# Editing a minibinder against prostaglandin E synthase 3

Target, prostaglandin E synthase 3: LFRQHARTLWYDRPKYVFMEFCVEDSTDVHVLIEDHRIVFSCKNADGVELYNEIEFYAKVNSKDSQDKRSCRSITCFVRKWKEKVAWPRLTKEDIKPVWLSVDFDNWRDWEGDEEMELAHVEHYAELLKKVSTKKPPPAMDDLDDDSDS

Starting binder, 65 residues: NYLSEEEYEMAIMMMEGFAEFLEERDPKKAERFRRRIEMFRYNRGEIQFYKIIVKMMERILRELQ

The target site is mostly loops, including Val85 to Arg89, Thr91 to Pro97 and Phe104 to Glu111, and mixes aromatic and charged side chains. All structures and outcomes here come from prediction, and none from experiment.

## Design 1: E38K, Y42R

Q: The starting binder has no reliable placement on the target, so its helix 2 residues Glu38 and Tyr42 have no known partners. What happens when both become positive?

A: The design ranks worse, and the start remains the current lead. Its placement is also uncertain, so contacts offer no explanation.

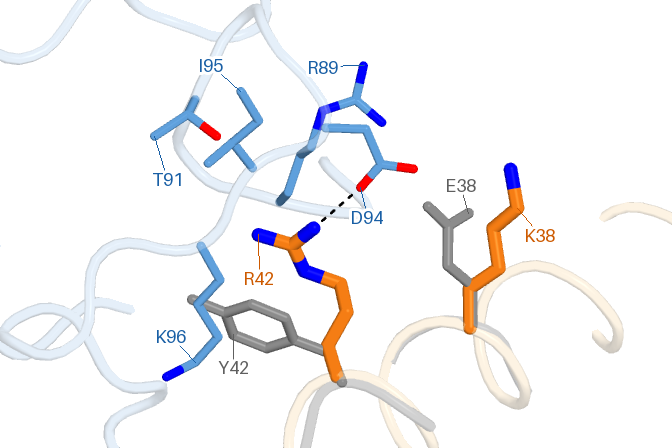
Y42R and E38K near target Arg89 and Lys96, with the old binder overlaid on the new pose (old side chains gray, new orange, target blue). Throughout, dashed lines are the polar contacts of just the one model drawn; some don't hold up in repeat predictions, and the text doesn't count them.

## Design 2: Q48R, F49M

Q: Binder Gln48 and Phe49, in helix 3, likewise lack known partners. How do arginine and methionine fare?

A: This is a better predicted binder and becomes the current lead. Both new residues lie against target Phe104, and Arg48 forms a salt bridge with target Asp105. Charge pairing and flexible packing may help seat the helix, though neither edit is isolated.

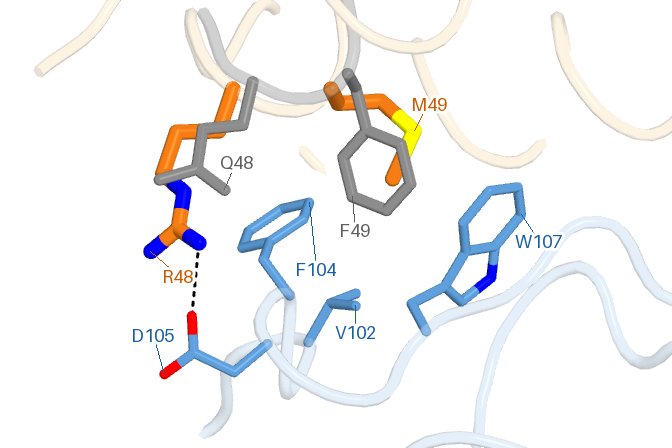
Q48R and F49M beside target Val102, Phe104, Asp105 and Trp107.

## Design 3: M39E, Y42F, I52F

Q: In binder helix 2, Met39 touches target Trp10, Pro88, Val102 and Trp107, while Tyr42 lies along target Arg89 and Asp94 to Lys96 and hydrogen-bonds to Thr91. Ile52, in helix 3, meets target Phe104 and Trp107. What does replacing all three do?

A: The design scores far below the current lead and has no dependable placement. A charge among nonpolar residues, a missing hydroxyl or added bulk could each be responsible.

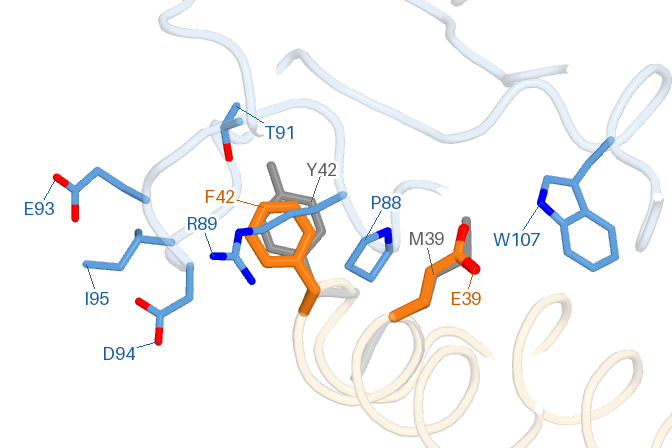
Y42F and M39E overlaid on the earlier pose, near target Pro88, Thr91 and Trp107.

## Design 4: K51R

Q: Binder Lys51, in helix 3, has no consistent target partner. Does arginine change anything?

A: The two rank about level, and the edit is not kept. Arg51 finds no partner either and preserves the charge, which probably explains the tie.

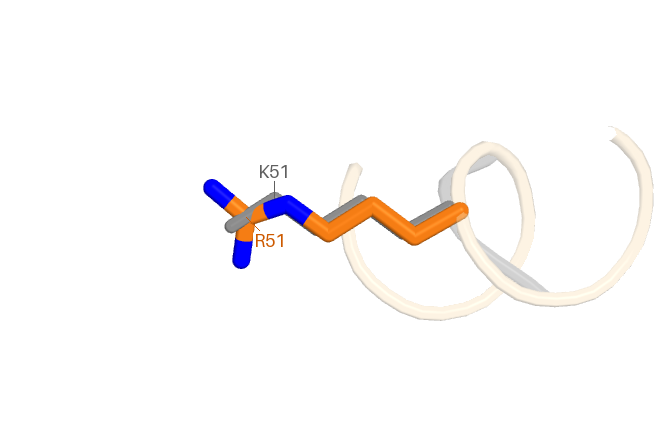
K51R, with no target residue close enough to draw.

## Design 5: R32E, M39F, Y42Q

Q: Binder Arg32, in helix 2, pairs with target Asp109 and touches Glu111. Met39 sits among the target's nonpolar residues, and Tyr42 bonds to its Thr91. How does this combination compare?

A: It is a far poorer predicted binder, with uncertain docking. Glu32 would face like charges, Phe39 may crowd its niche and Gln42 lacks a ring for packing; their effects cannot be separated.

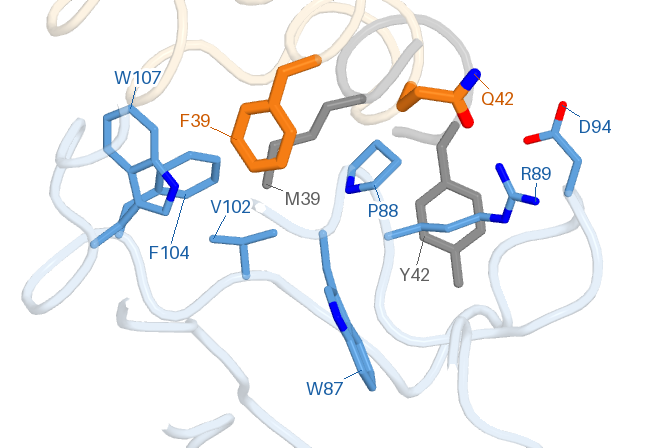
Y42Q and M39F near target Pro88, Arg89, Val102 and Trp107.

## Design 6: E46M, R48S

Q: Binder Glu46, in the loop before helix 3, touches target Phe104. So does Arg48, which also pairs with target Asp105. What follows from these two edits?

A: The design ranks far worse, and its placement becomes unreliable. Serine lacks arginine's reach and charge, a plausible cost, but Met46 may contribute.

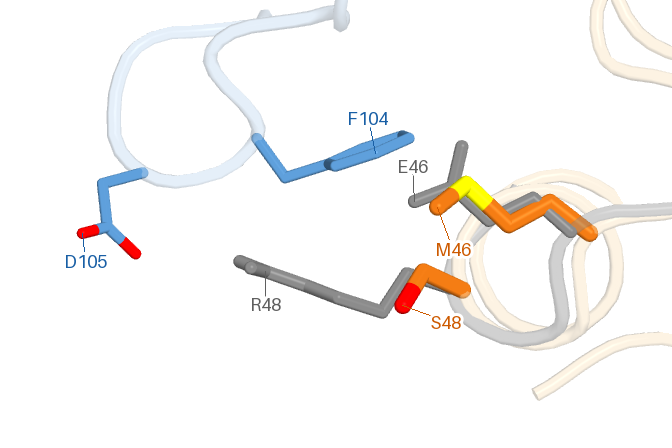
R48S and E46M beside target Phe104 and Asp105.

## Design 7: M15F, R32Y, I52K

Q: Binder Met15, in helix 1, has no regular target contact. Arg32 pairs with target Asp109, and Ile52 rests on target Phe104 and Trp107. Where does this trio rank?

A: It scores above the current lead and replaces it. The binder shifts. Tyr32 lies against target Ala86 and Asp109 to Glu111, hydrogen-bonding to Asp109 and the Trp110 backbone. Lys52 retains both aromatic neighbours, and Phe15 has no partner.

Binder Arg35 and Arg36 lose salt bridges, but Lys29 gains one with target Glu111, and Arg35 bonds to target Tyr57 and the Ala86 backbone. This rearranged network may explain the gain, which belongs to the edits together.

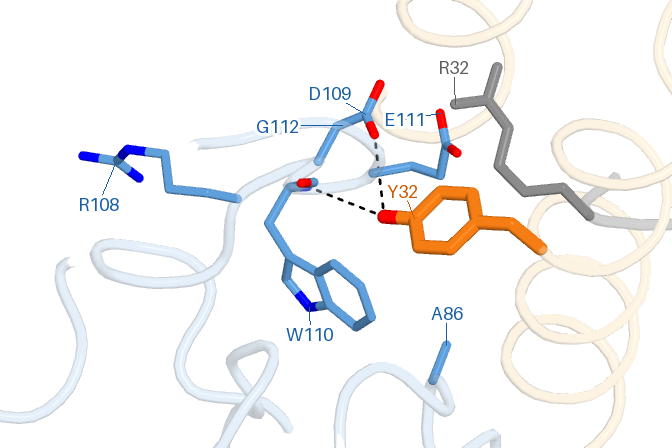
R32Y among target Ala86, Asp109, Trp110 and Glu111.

## Design 8: M39A

Q: Binder Met39 reaches from helix 2 to target Trp10, Pro88, Val102 and Trp107. What happens when it shrinks to alanine?

A: The result is a far better predicted binder, and it takes over as the current lead. Ala39 touches only target Pro88. Elsewhere, binder Arg36 trades a backbone hydrogen bond at target Trp87 for one at Arg108, Met49 reaches target Val102, and Lys52 bonds to the target's Trp107 backbone. Removing bulk probably lets both helices settle more comfortably.

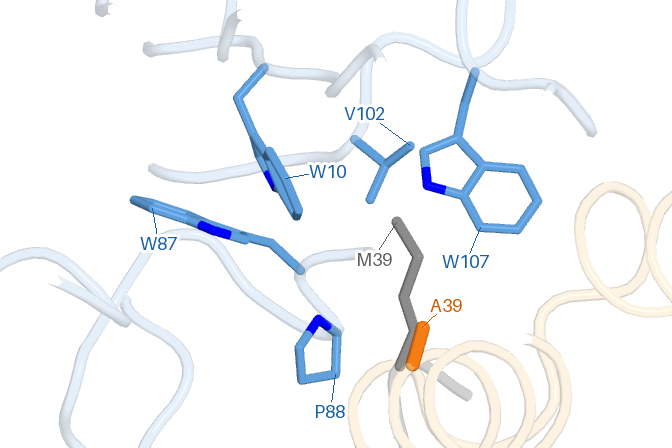
M39A near target Trp10, Pro88, Val102 and Trp107.

## Design 9: E31D

Q: Binder Glu31, in helix 2, makes no lasting target contact. Does a shorter acid matter?

A: The ranking is essentially unchanged, so Glu31 stays. Asp31 is also unengaged, suggesting that this shortening matters little to the interface.

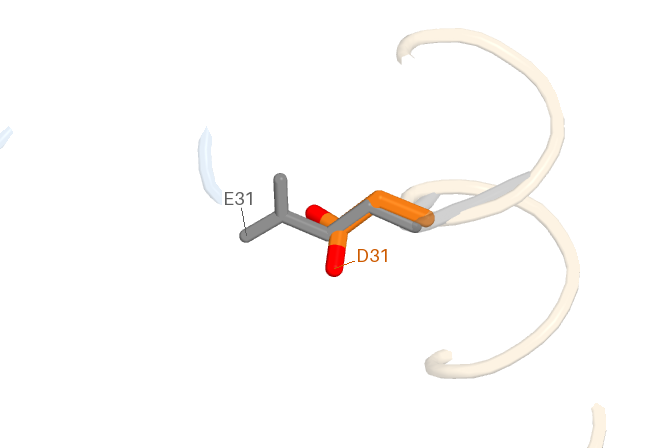
E31D, with no target residue within drawing range.

## Design 10: I53M

Q: Binder Ile53, in helix 3, just grazes target Trp107. How does the longer methionine do?

A: It ranks worse and is dropped. Met53 has no consistent target partner. Binder Lys52 regains contact with target Phe104, but Arg36 loses its bond to the target's Arg108 backbone, perhaps through a small change in helix packing.

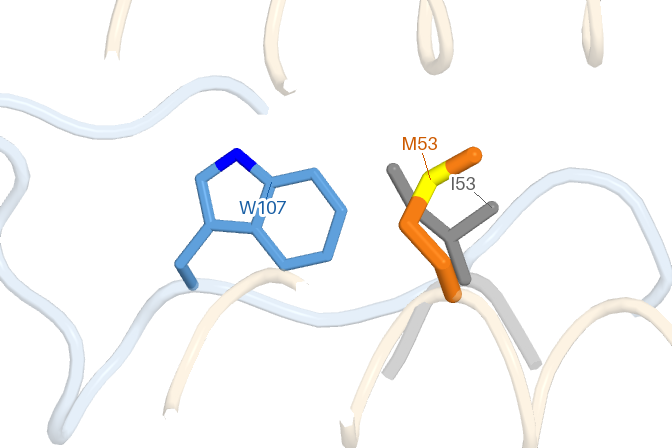
I53M beside target Trp107.

## Design 11: R48F

Q: In the current lead, binder Arg48 leans on target Phe104, without its earlier salt bridge. What does an aromatic ring do here?

A: The design scores far below the current lead. Phe48 still meets target Phe104, but binder Lys52 loses its hydrogen bond to that residue's backbone. A rigid ring may disturb the seating of helix 3, though the contacts hardly explain so large a drop.

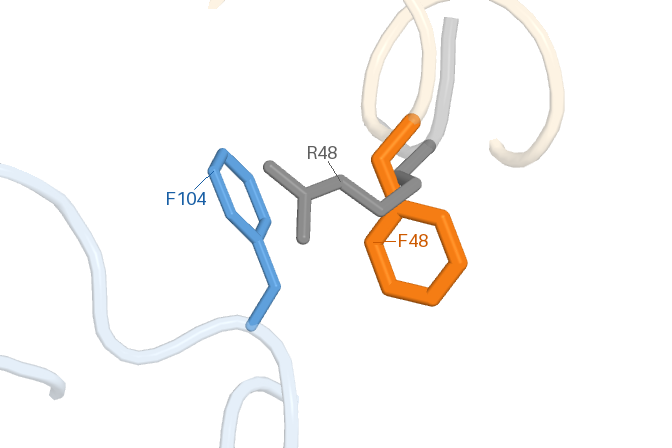
R48F against target Phe104.

## Design 12: Y32E, Y42E

Q: Both binder tyrosines in helix 2 combine packing with hydrogen bonds: Tyr32 to target Asp109 and Trp110, Tyr42 to target Thr91 and Ile95. How do two glutamates compare?

A: They give a far poorer predicted binder that cannot be placed reliably. Losing both rings and bringing acids near target Asp109 and Asp94 are likely causes.

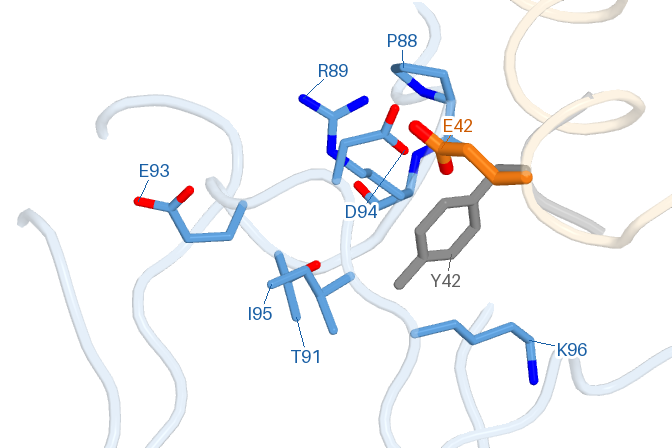
Y42E overlaid on the earlier pose, near target Arg89, Thr91, Asp94 and Ile95.

## Design 13: Y32F

Q: Binder Tyr32 touches target Ala86, Trp110 and Glu111 and bonds to Asp109 and the Trp110 backbone. What is the effect of removing only its hydroxyl?

A: The design ranks far worse. Phe32 preserves the packing but forms neither hydrogen bond, and binder Arg59 loses its salt bridge to target Glu111. This lone edit suggests that the hydroxyl anchors the binder to the acidic loop.

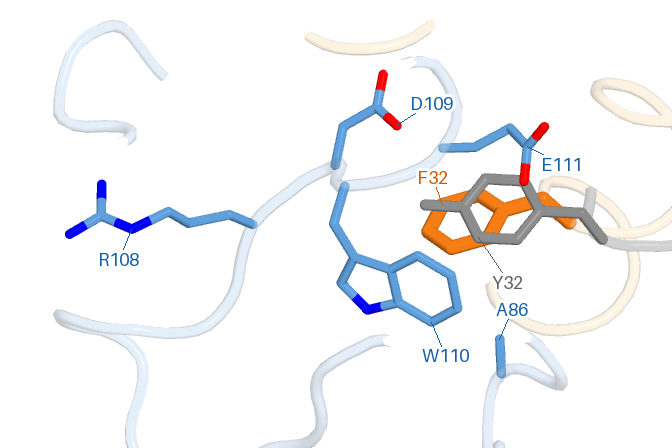
Y32F among target Ala86, Asp109, Trp110 and Glu111.

## Design 14: R48A, E63A

Q: In binder helix 3, Arg48 touches target Phe104, while Glu63 sits near the like charges of target Glu111 and Glu115. What do two alanines yield?

A: A far poorer predicted binder. Ala48 still touches target Phe104 and Ala63 removes the like-charge pairing, but binder Tyr32, Lys52 and Arg59 lose bonds to target Asp109, Trp107 and Glu111, respectively. Any relief from repulsion seems outweighed, although either edit could be responsible.

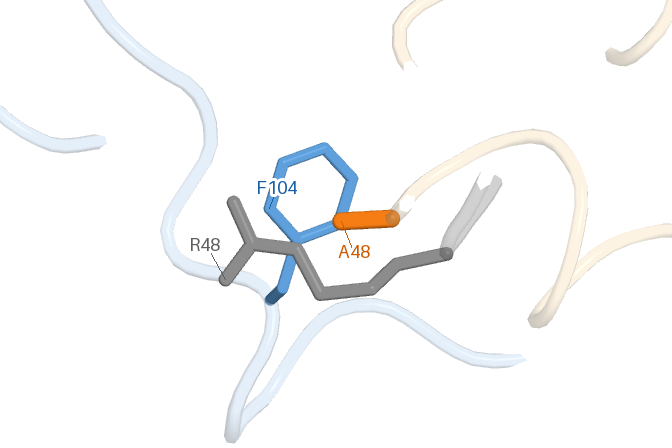
R48A beside target Phe104.

## Design 15: Y32Q, R35K, R59S

Q: Binder Tyr32 bonds to the target's acidic loop, and nearby Arg35 to target Tyr57 and the Ala86 backbone. Arg59, in helix 3, pairs with target Asp109 and Glu111. How does replacing them turn out?

A: The design scores far below the current lead, with no trustworthy placement. Giving up a ring and two arginines together probably dismantles too much of the polar network.

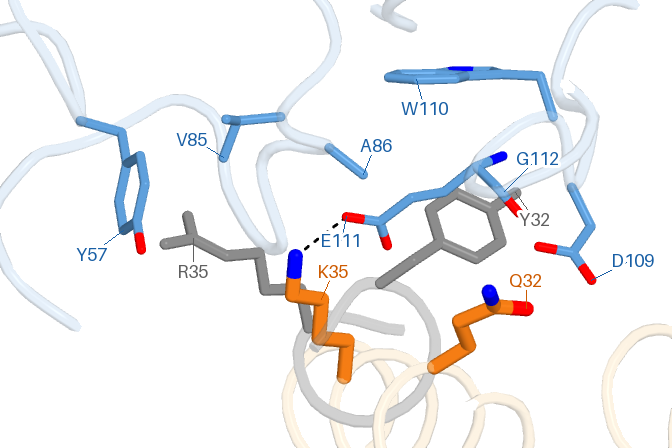
R35K and Y32Q near target Tyr57, Ala86, Asp109 and Trp110.

## Design 16: E38R, E46D, E63K

Q: Binder Glu38 touches target Pro88 and pairs with Arg89. Glu46 meets target Phe104, and Glu63 lies near the target's acids. What comes of editing these glutamates?

A: The combination ranks far worse. Arg38 gains a hydrogen bond to target Tyr57 but faces the like charge of Arg89. Asp46 still meets target Phe104, and Lys63 finds no partner. Turning a salt bridge into repulsion is a plausible cause, though not isolated.

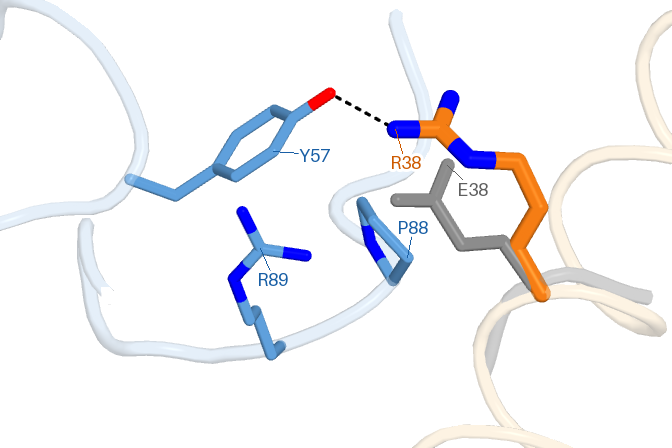
E38R near target Tyr57, Pro88 and Arg89.

## Design 17: Y32E, E38R, R48H

Q: Binder Tyr32 bonds to target Asp109, Glu38 pairs with target Arg89, and Arg48 rests on target Phe104. How does this set fare?

A: It is a far poorer predicted binder, and its docking is uncertain. Glu32 and Arg38 would each face like charges, and His48 has less reach; all three may contribute.

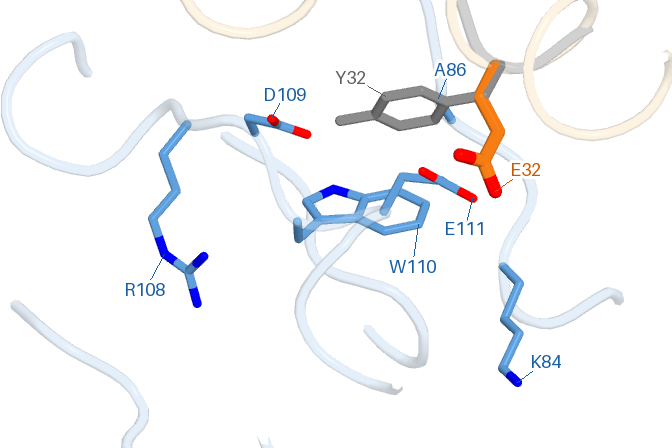
Y32E overlaid on the earlier pose, near target Ala86, Asp109 and Glu111.

## The final design

Design 8 is the best overall, carrying M15F, R32Y, M39A, Q48R, F49M and I52K. It ranks far better than the start, and its interface is predicted with confidence.

Final binder: NYLSEEEYEMAIMMFEGFAEFLEERDPKKAEYFRRRIEAFRYNRGEIRMYKKIVKMMERILRELQ

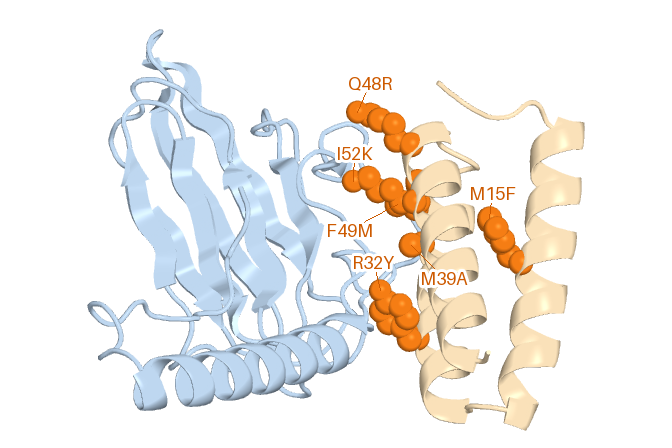
The final complex, with the target pale blue, the binder pale orange and side chains that differ from the start as orange spheres.

## What this target wants

The predictions favor an interface built on binder helices 2 and 3. Single edits give the clearest guidance: tyrosine at 32, with its hydroxyl bonded to the target's acidic loop; a small alanine at 39 against target Pro88; arginine at 48 beside target Phe104; and isoleucine over methionine at 53.

Other preferences rest on modelled contacts and combined edits. Binder Tyr42 supplies a ring and hydrogen bonds around target Thr91 and Ile95, while Met49, Lys52 and Met56 lay long, flexible chains against target Trp107. Charges are matched: binder Lys29 and Arg59 with the target's acidic loop, Arg36 with target Asp12, and Glu38 with target Arg89. Binder Arg35 adds hydrogen bonds to target Tyr57 and Ala86.

The predictions argue against bulk at binder position 39, phenylalanine at 32 or 48 and, less directly, an acid at 32 or a base at 38. Conservative edits at 31 and 51 make little difference.